# Reworking a Helical Minibinder Against an EF-Hand Domain

The target is an EF-hand domain-containing protein from bacteria, and the binder is an 80-residue helical minibinder.

Target sequence: MSTAAFAKDLDPASLAMLKDNFVKADKDADGKLTHAECNAGMPRIARGFDKIDSQKKGYITLDEILAFVASR

Starting binder sequence: SNEDEEERRAILIDTFVMTLINLPNIDEIKRHFEEIIEHHPEYAEEILRQLRERYEREGDERLLRKVEILEEVLKEKMGQ

Here is the predicted structure of the unmutated complex.
């Protein structure tokens, strides 16, 4: 695999910081952030919520956020 | 799209700002900031701008002092 062509992966420290922020914003600890929870705890994610929630579920998960912020 | 890239940038910057705000002491804040700028030097100035804006809003000189210390860290790391 060519390093010049590889997708940009999120470094482990940034990943840990994002996970910690998600956990703090997820008040119910159900693994799902509603638009309202994002507005309160992760305001920049709230702005991009509809792009991350591509299936229009009304909530987003950590995996969906990670997929969106990774170089994909 | 360029719009998606701007949202990715904004999400990551917000993540870093919120992490630094929630850390309780300056040694931890410096350590995390050094890690952030090692991997994302292009975000460093916007992170500091947002931290300064937030700390000034809170009116706590101790918090603003932390921003000033991080500004020195950036100058030493990037301005050498």

Structures and outcomes alike are computed here; none of them is a laboratory measurement.

## The site

The target offers a mixed surface. L10, A13, M17, L18, I45, F68 and V69 supply apolar contacts, R44, R47 and K51 carry positive charge, and D11, S14 and N21 are polar or acidic. In the starting design, the binder's helix 1 does most of the work. D4 and E7 form salt bridges with the target's K51 and R47, R8 hydrogen-bonds to the backbone of F68, and I11 lies against I45, F68 and V69. Further along, T15, F16 and T19 meet the region around M17. Helix 2 adds H32, E35, I36 and H39, and H40 follows in a loop. This starting design is the first template.

## L12→P/D14→Y/F16→Q/N22→Q

All four swaps fall in helix 1. In the template, L12 touches the target's L10, D14 lies against R44, F16 covers S14 and M17, and N22 only grazes K24.

The design is strongly disfavored by the calculation, and the template stays. No reliable placement emerges, so there are no new contacts to read. A likely contributor is P12, since proline tends to break a helix, but the four swaps are not separated.

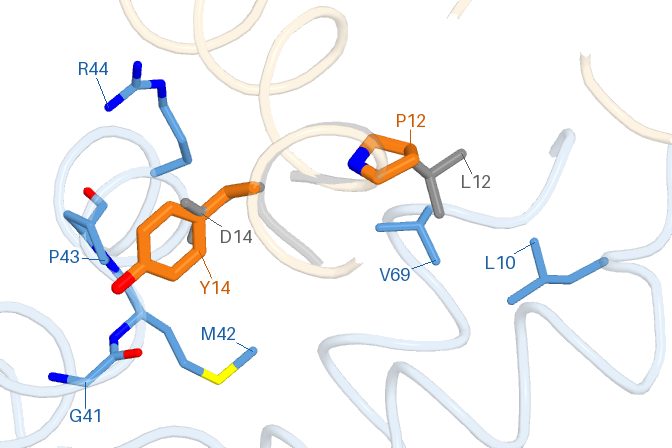
L12→P and D14→Y laid onto the earlier design's pose, with old side chains gray, new ones orange and target residues, including L10, R44 and V69, blue. In every panel, a dashed line is a polar contact in that particular model; some don't hold up in repeat predictions, and the text doesn't count them.

## E3→Q/D14→P/T19→V/I36→L

Three swaps are in helix 1 and one, I36→L, is in helix 2. E3 lightly touches the target's K51, and D14 rests on R44. T19 contacts M17 and hydrogen-bonds to N21, while I36 also meets M17.

The calculation strongly disfavors this design too, leaving the template unchanged. The binder again finds no dependable position on the target. Proline in the middle of helix 1 is a plausible cause, though V19 also gives up the hydroxyl that T19 has available for N21.

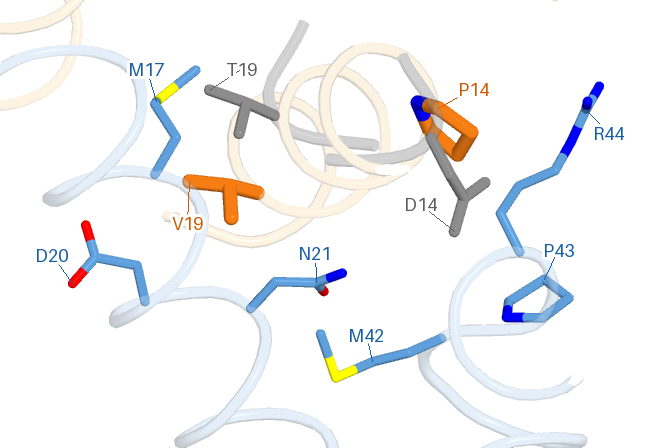
Close-up of D14→P and T19→V, with the target's M17, N21 and R44 among the residues drawn.

## I11→L/M18→T

Both swaps are in helix 1. I11 sits against the target's I45, F68 and V69, while M18 makes only slight contact with N21 and G41.

Again the design is strongly disfavored by the calculation, and the template is kept. The model gives no trustworthy pose. Isoleucine and leucine are alike in size and polarity, so the contacts offer no clear reason, and the two swaps cannot be told apart.

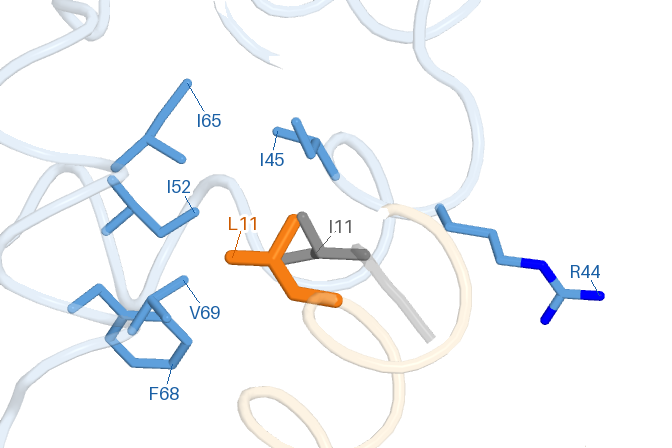
Close-up of I11→L beside the target's I45, F68 and V69.

## E7→K/L12→N/F16→W/E35→M

E7, L12 and F16 are in helix 1, and E35 is in helix 2. E7 forms a salt bridge with the target's R47 and lies on F68. L12 touches L10, F16 covers S14 and M17, and E35 meets A13.

Strongly disfavored by the calculation, this design does not displace the template, and its placement is unresolved. One probable factor is K7, which puts a positive charge where a negative one had paired with R47. The other three swaps may matter as well.

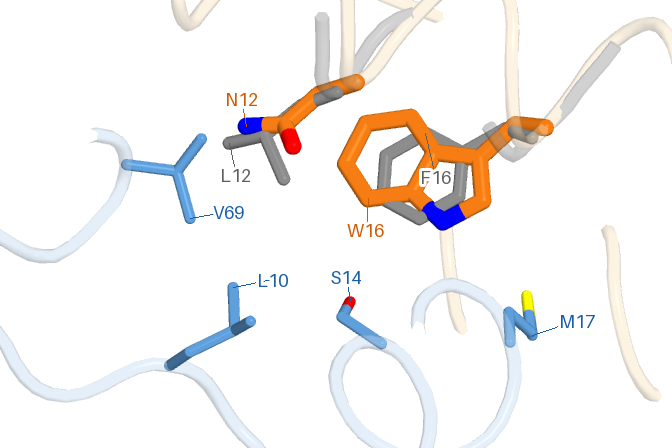
F16→W and L12→N laid onto the earlier design's pose, near the target's L10, S14, M17 and V69.

## T15→L/M18→K

These two helix 1 swaps lie one turn apart. T15 contacts the target's M17 and L18, and M18 just brushes N21 and G41.

This design is favored by the calculation, by a plain margin, and becomes the template. The pose shifts. L15 now reaches L10, S14, M17 and L18, and K18 rests on M17. T19 trades M17 for A13 and S14, and N22 gains M17, while L12 loses L10 and F16 loses M17. The larger, apolar leucine probably suits this largely apolar patch better than threonine does, but the pair was tried together, so K18's share is unknown.

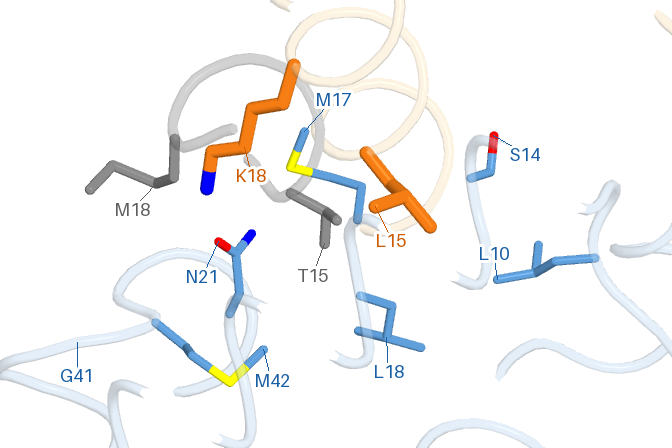
Close-up of T15→L and M18→K, with the target's L10, S14, M17 and L18 among the residues drawn.

## D4→A/E7→A/F16→L/N22→F

All four positions are in helix 1. In the new template D4 barely meets the target's K51 and F68. E7 hydrogen-bonds to the backbone of G48 and lies against G48, K51 and F68. F16 touches S14, and N22 touches M17.

The design is disfavored by the calculation, and the template holds. A4 contacts K51 and F68, but A7 keeps only F68. L16 moves from S14 to the target's F6, F22 stays on M17, and L15 loses both S14 and M17. R8 does gain a hydrogen bond to S71. Alanine's small, apolar side chain cannot replace E7's hydrogen bond, which may explain part of the loss.

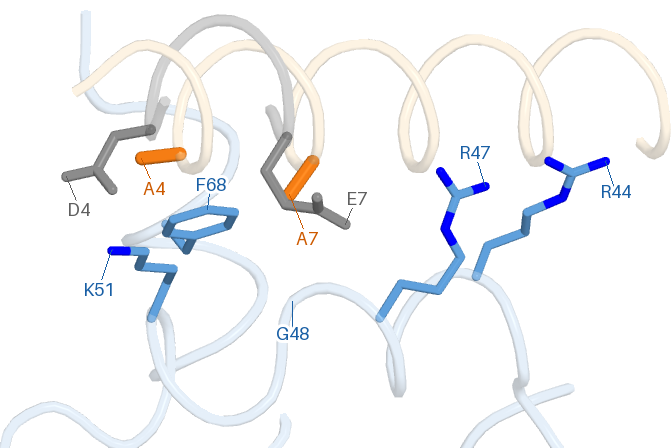
Close-up of D4→A and E7→A, with the target's R47, G48, K51 and F68 among the residues drawn.

## D4→F/K18→L

D4, near the start of helix 1, lightly touches the target's K51 and F68. K18, further along the same helix, lies on M17.

By the calculation, this design is disfavored, so the template does not change. F4 makes fuller contact with K51 and F68, and L18 stays on M17. The contacts alone do not explain the result; one possibility is that losing D4's negative charge beside K51 costs more than the added ring surface returns.

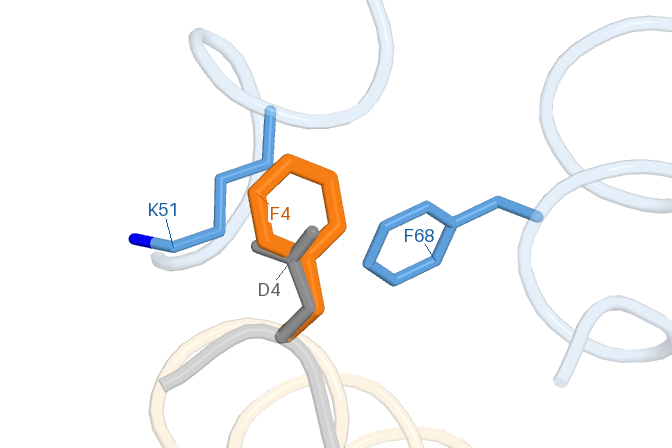
Close-up of D4→F beside the target's K51 and F68.

## E3→D/R8→Y

Both residues are in helix 1. E3 makes a hydrogen bond to the target's K51 through its own backbone, and R8 lies against F68 and V69.

The calculation strongly disfavors the design, and the template remains. D3 scarcely touches K51. Y8 leaves F68 for V69 and R72, and I11 loses V69. A new salt bridge joins the binder's E5 to the target's R72 but does not rescue the prediction. Reduced contact with the apolar pair F68 and V69 is a reasonable suspect.

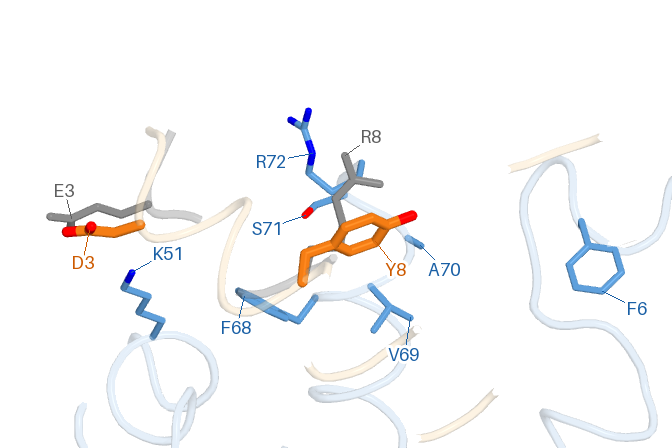
Close-up of E3→D and R8→Y, with the target's K51, F68, V69 and R72 among the residues drawn.

## E35→G/H39→E/E53→D/V67→I

These swaps lie away from helix 1: two in helix 2, one in helix 3 and one in helix 4. E35, E53 and V67 have no steady contact with the target, and H39 only skims T3.

The calculation favors this design plainly, and it becomes the template. None of the four new residues makes a steady contact with the target, so the interface does not explain the gain, and no single swap can be credited.

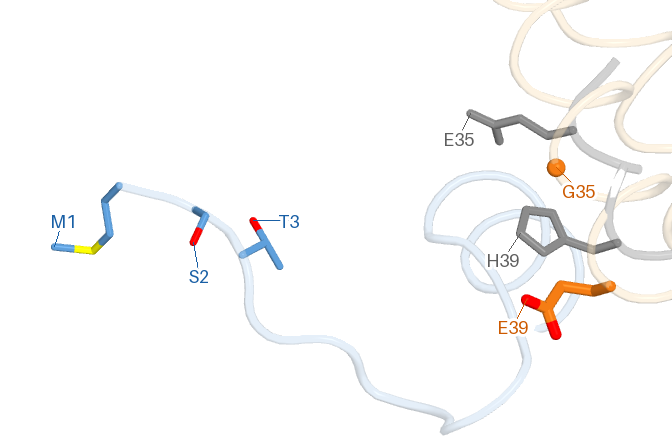
Close-up of E35→G and H39→E near the target's M1, S2 and T3.

## D4→W/E7→Y/L12→T/H32→F

The first three positions are in helix 1, and H32 is in helix 2. In the current template, D4 forms a salt bridge with the target's K51. E7 contacts R47, G48, K51 and F68 and hydrogen-bonds to the backbone of G48. L12 meets V69, and H32 touches D11 and hydrogen-bonds to D11 and S14.

Here the design is strongly disfavored by the calculation; the template carries on. No convincing pose is returned. The swaps remove two acidic side chains from a region containing R47 and K51, which is a likely part of the problem.

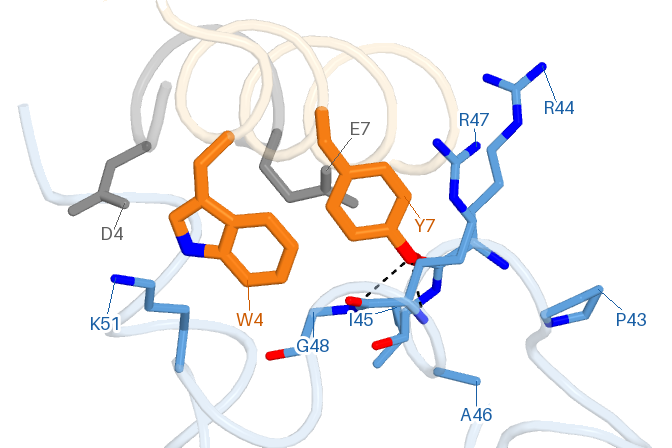
Close-up of D4→W and E7→Y, with the target's R47, G48 and K51 among the residues drawn.

## E3→D/L12→V/D14→N/F16→Y

Helix 1 holds all four. E3 now forms a salt bridge with the target's K51, L12 contacts V69, D14 rests on R44, and F16 rests on S14.

The outcome is a design disfavored by the calculation, and the template is retained. V12, N14 and Y16 keep their predecessors' partners, and R8 adds F68. D3, however, has only a faint touch on K51. Aspartate is shorter than glutamate, so a lost salt bridge is the most visible candidate cause.

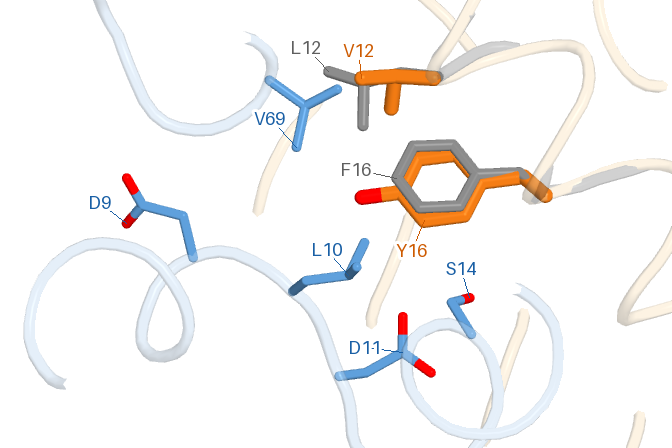
Close-up of L12→V and F16→Y, with the target's L10, S14 and V69 among the residues drawn.

## E3→K/L12→I

E3 pairs with the target's K51 in a salt bridge, and L12, a little over two turns along helix 1, touches V69.

This design is strongly disfavored by the calculation, so the template stays in place. I12 still meets V69, and K3 makes a backbone hydrogen bond to K51. T19 gains a hydrogen bond to S14, while H32 loses its own to S14 and I11 loses V69. The likely difficulty is two positive side chains, K3 and K51, where opposite charges had paired.

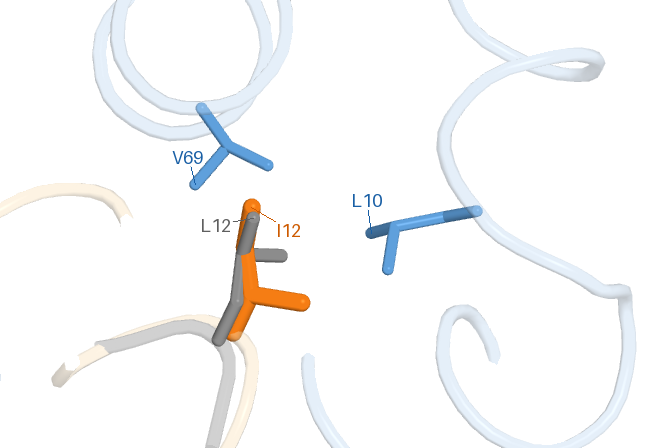
Close-up of L12→I beside the target's L10 and V69.

## R8→W/F16→N

R8 hydrogen-bonds to the backbone of the target's F68 and S71 and lies against V69 and S71. F16, two turns along helix 1, contacts S14.

The design is strongly disfavored by the calculation, and the template is unchanged. The binder has no settled pose. Tryptophan lacks arginine's charge and may not replace its hydrogen bonds, though N16 could also contribute.

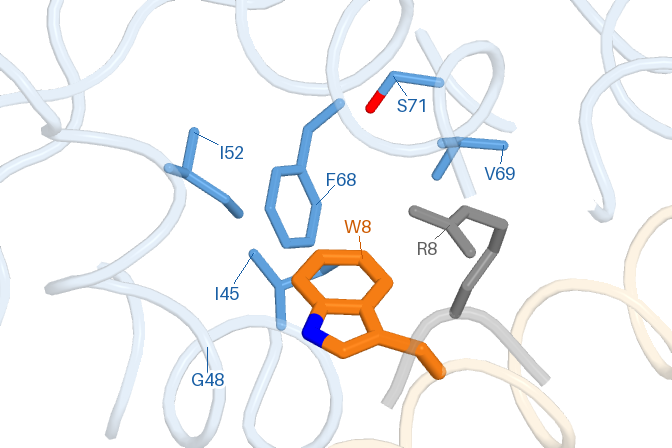
Close-up of R8→W, with the target's F68, V69 and S71 among the residues drawn.

## L15→S/L23→A/H32→N/D53→E

L15 in helix 1 covers the target's L10, S14, M17 and L18. L23, in a loop, slightly touches A13. H32 in helix 2 contacts D11 and hydrogen-bonds to D11 and S14, and D53 in helix 3 has no steady contact.

Strong disfavor from the calculation follows, and the template survives. The pose shifts. S15 keeps L18 and hydrogen-bonds to its backbone and to N21, but loses L10, S14 and M17. N32 moves to M17, and A23 and E53 make no steady contact. R8 and F16 gain contacts, while E7 loses K51 and T19 loses A13 and S14. Small, polar serine is probably a poor substitute for leucine on this patch.

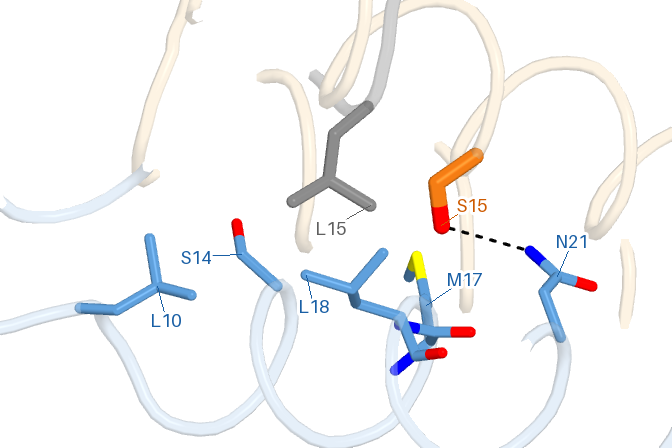
Close-up of L15→S, with the target's L10, M17, L18 and N21 among the residues drawn.

## E3→Q/I11→V/K18→R/H32→M

E3 forms a salt bridge with the target's K51, I11 lies on I45, F68 and V69, and K18 rests on M17. From helix 2, H32 contacts D11 and hydrogen-bonds to D11 and S14.

The calculation disfavors this design, so the template is kept. The pose shifts, with several gains. V11 keeps its partners and adds I52, R18 forms a salt bridge with D26, and M32 meets S14, M17 and L18. E5 hydrogen-bonds to T3. E7 gains a salt bridge with K51 but loses G48 and F68, and Q3 has no steady contact. Q3's missing charge may weigh against the gains, but the contacts do not settle the matter.

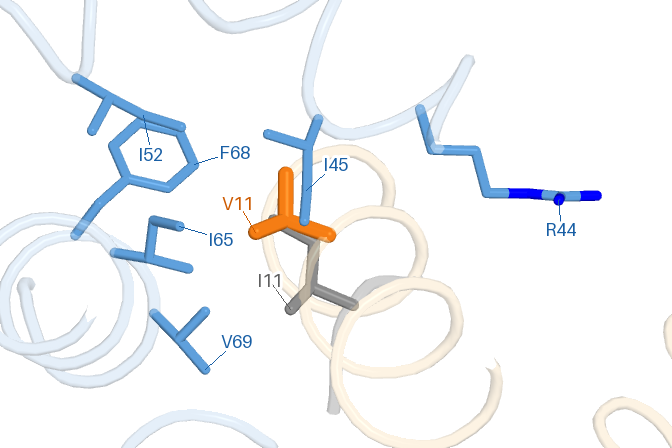
Close-up of I11→V, with the target's I45, I52, F68 and V69 among the residues drawn.

## A10→R/D14→S/L15→I/H32→Q

A10 grazes the target's R44, and D14 lies against the same residue. L15 covers L10, S14, M17 and L18, and H32 in helix 2 hydrogen-bonds to D11 and S14.

Once more the design is strongly disfavored by the calculation, and the template stands. No firm placement appears. R10 adds positive charge near R44 just as S14 on the binder removes a negative one, a probable source of repulsion. The effect of L15→I cannot be isolated.

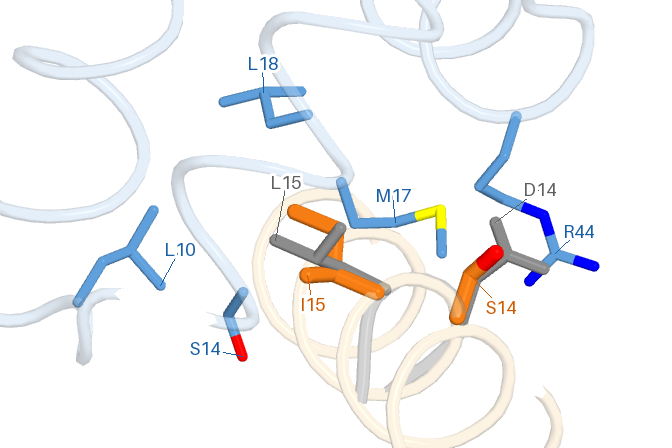
D14→S and L15→I laid onto the earlier design's pose, near the target's L10, M17, L18 and R44.

## E3→A/E7→K/A10→V/I11→S

All four swaps are in helix 1. E3 forms a salt bridge with the target's K51. E7 contacts R47, G48, K51 and F68 and hydrogen-bonds to the backbone of G48. A10 skims R44, and I11 lies on I45, F68 and V69.

This design is strongly disfavored by the calculation and is not carried forward. The pose is not resolved. Polar S11 facing an apolar cluster is one likely fault, among several possible ones.

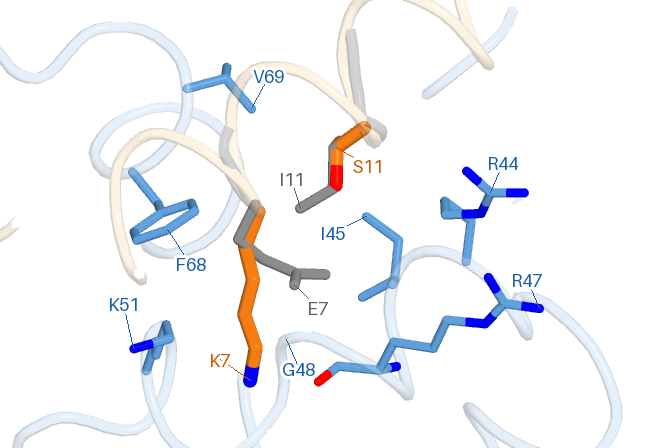
E7→K and I11→S laid onto the earlier design's pose, with the target's I45, R47, K51 and F68 among the residues drawn.

## The best design

The best design is the template set by E35→G/H39→E/E53→D/V67→I, which also carries T15→L/M18→K. The calculation favors it by a large margin over the starting design, with a confident predicted interface.

Final binder sequence: SNEDEEERRAILIDLFVKTLINLPNIDEIKRHFEGIIEEHPEYAEEILRQLRDRYEREGDERLLRKIEILEEVLKEKMGQ

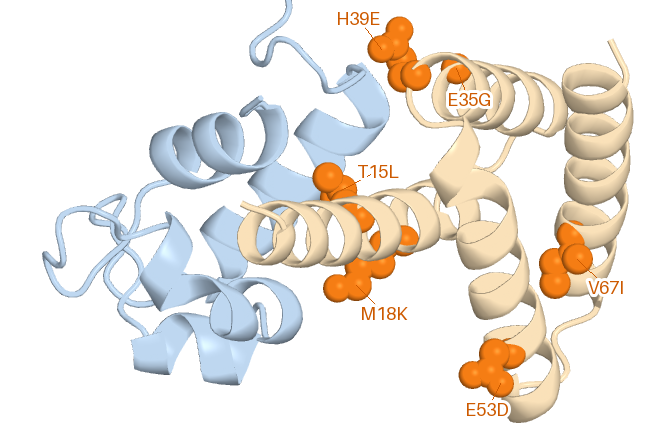
The whole final complex, with the target pale blue, the binder pale orange and the side chains that differ from the start shown as orange spheres.

## What this target wants from a binder

The predictions favor an intact helix 1 with distinct zones. Near its start, acidic side chains suit the target's R47 and K51. Every design that replaces E3, D4 or E7 is disfavored, including those with the shorter aspartate at position 3, although other swaps always accompany them. R8 is best left as arginine, able to hydrogen-bond to the backbone of F68 and S71; tyrosine and tryptophan both appear in strongly disfavored designs.

In the middle, I11 serves the apolar cluster of I45, F68 and V69. Leucine, valine and serine there all come in disfavored combinations, so isoleucine is the safe choice, not a proven requirement. L12 and D14 are also best kept, and proline at either is a poor bet in a helix.

Further along, position 15 calls for a large apolar side chain over L10, M17 and L18. Leucine arrives in a favored pair, while serine and isoleucine appear in strongly disfavored groups. Lysine at 18 comes with that same favored pair, so its own value is unproven. H32 is worth keeping for D11 and S14, since none of its replacements appears in a favored design.

Avoid adding positive charge near R44, R47 or K51, and avoid trading apolar contacts for small polar ones. Finally, positions away from the interface can still matter: one favored step changes only residues with little or no target contact, for reasons the contacts do not show.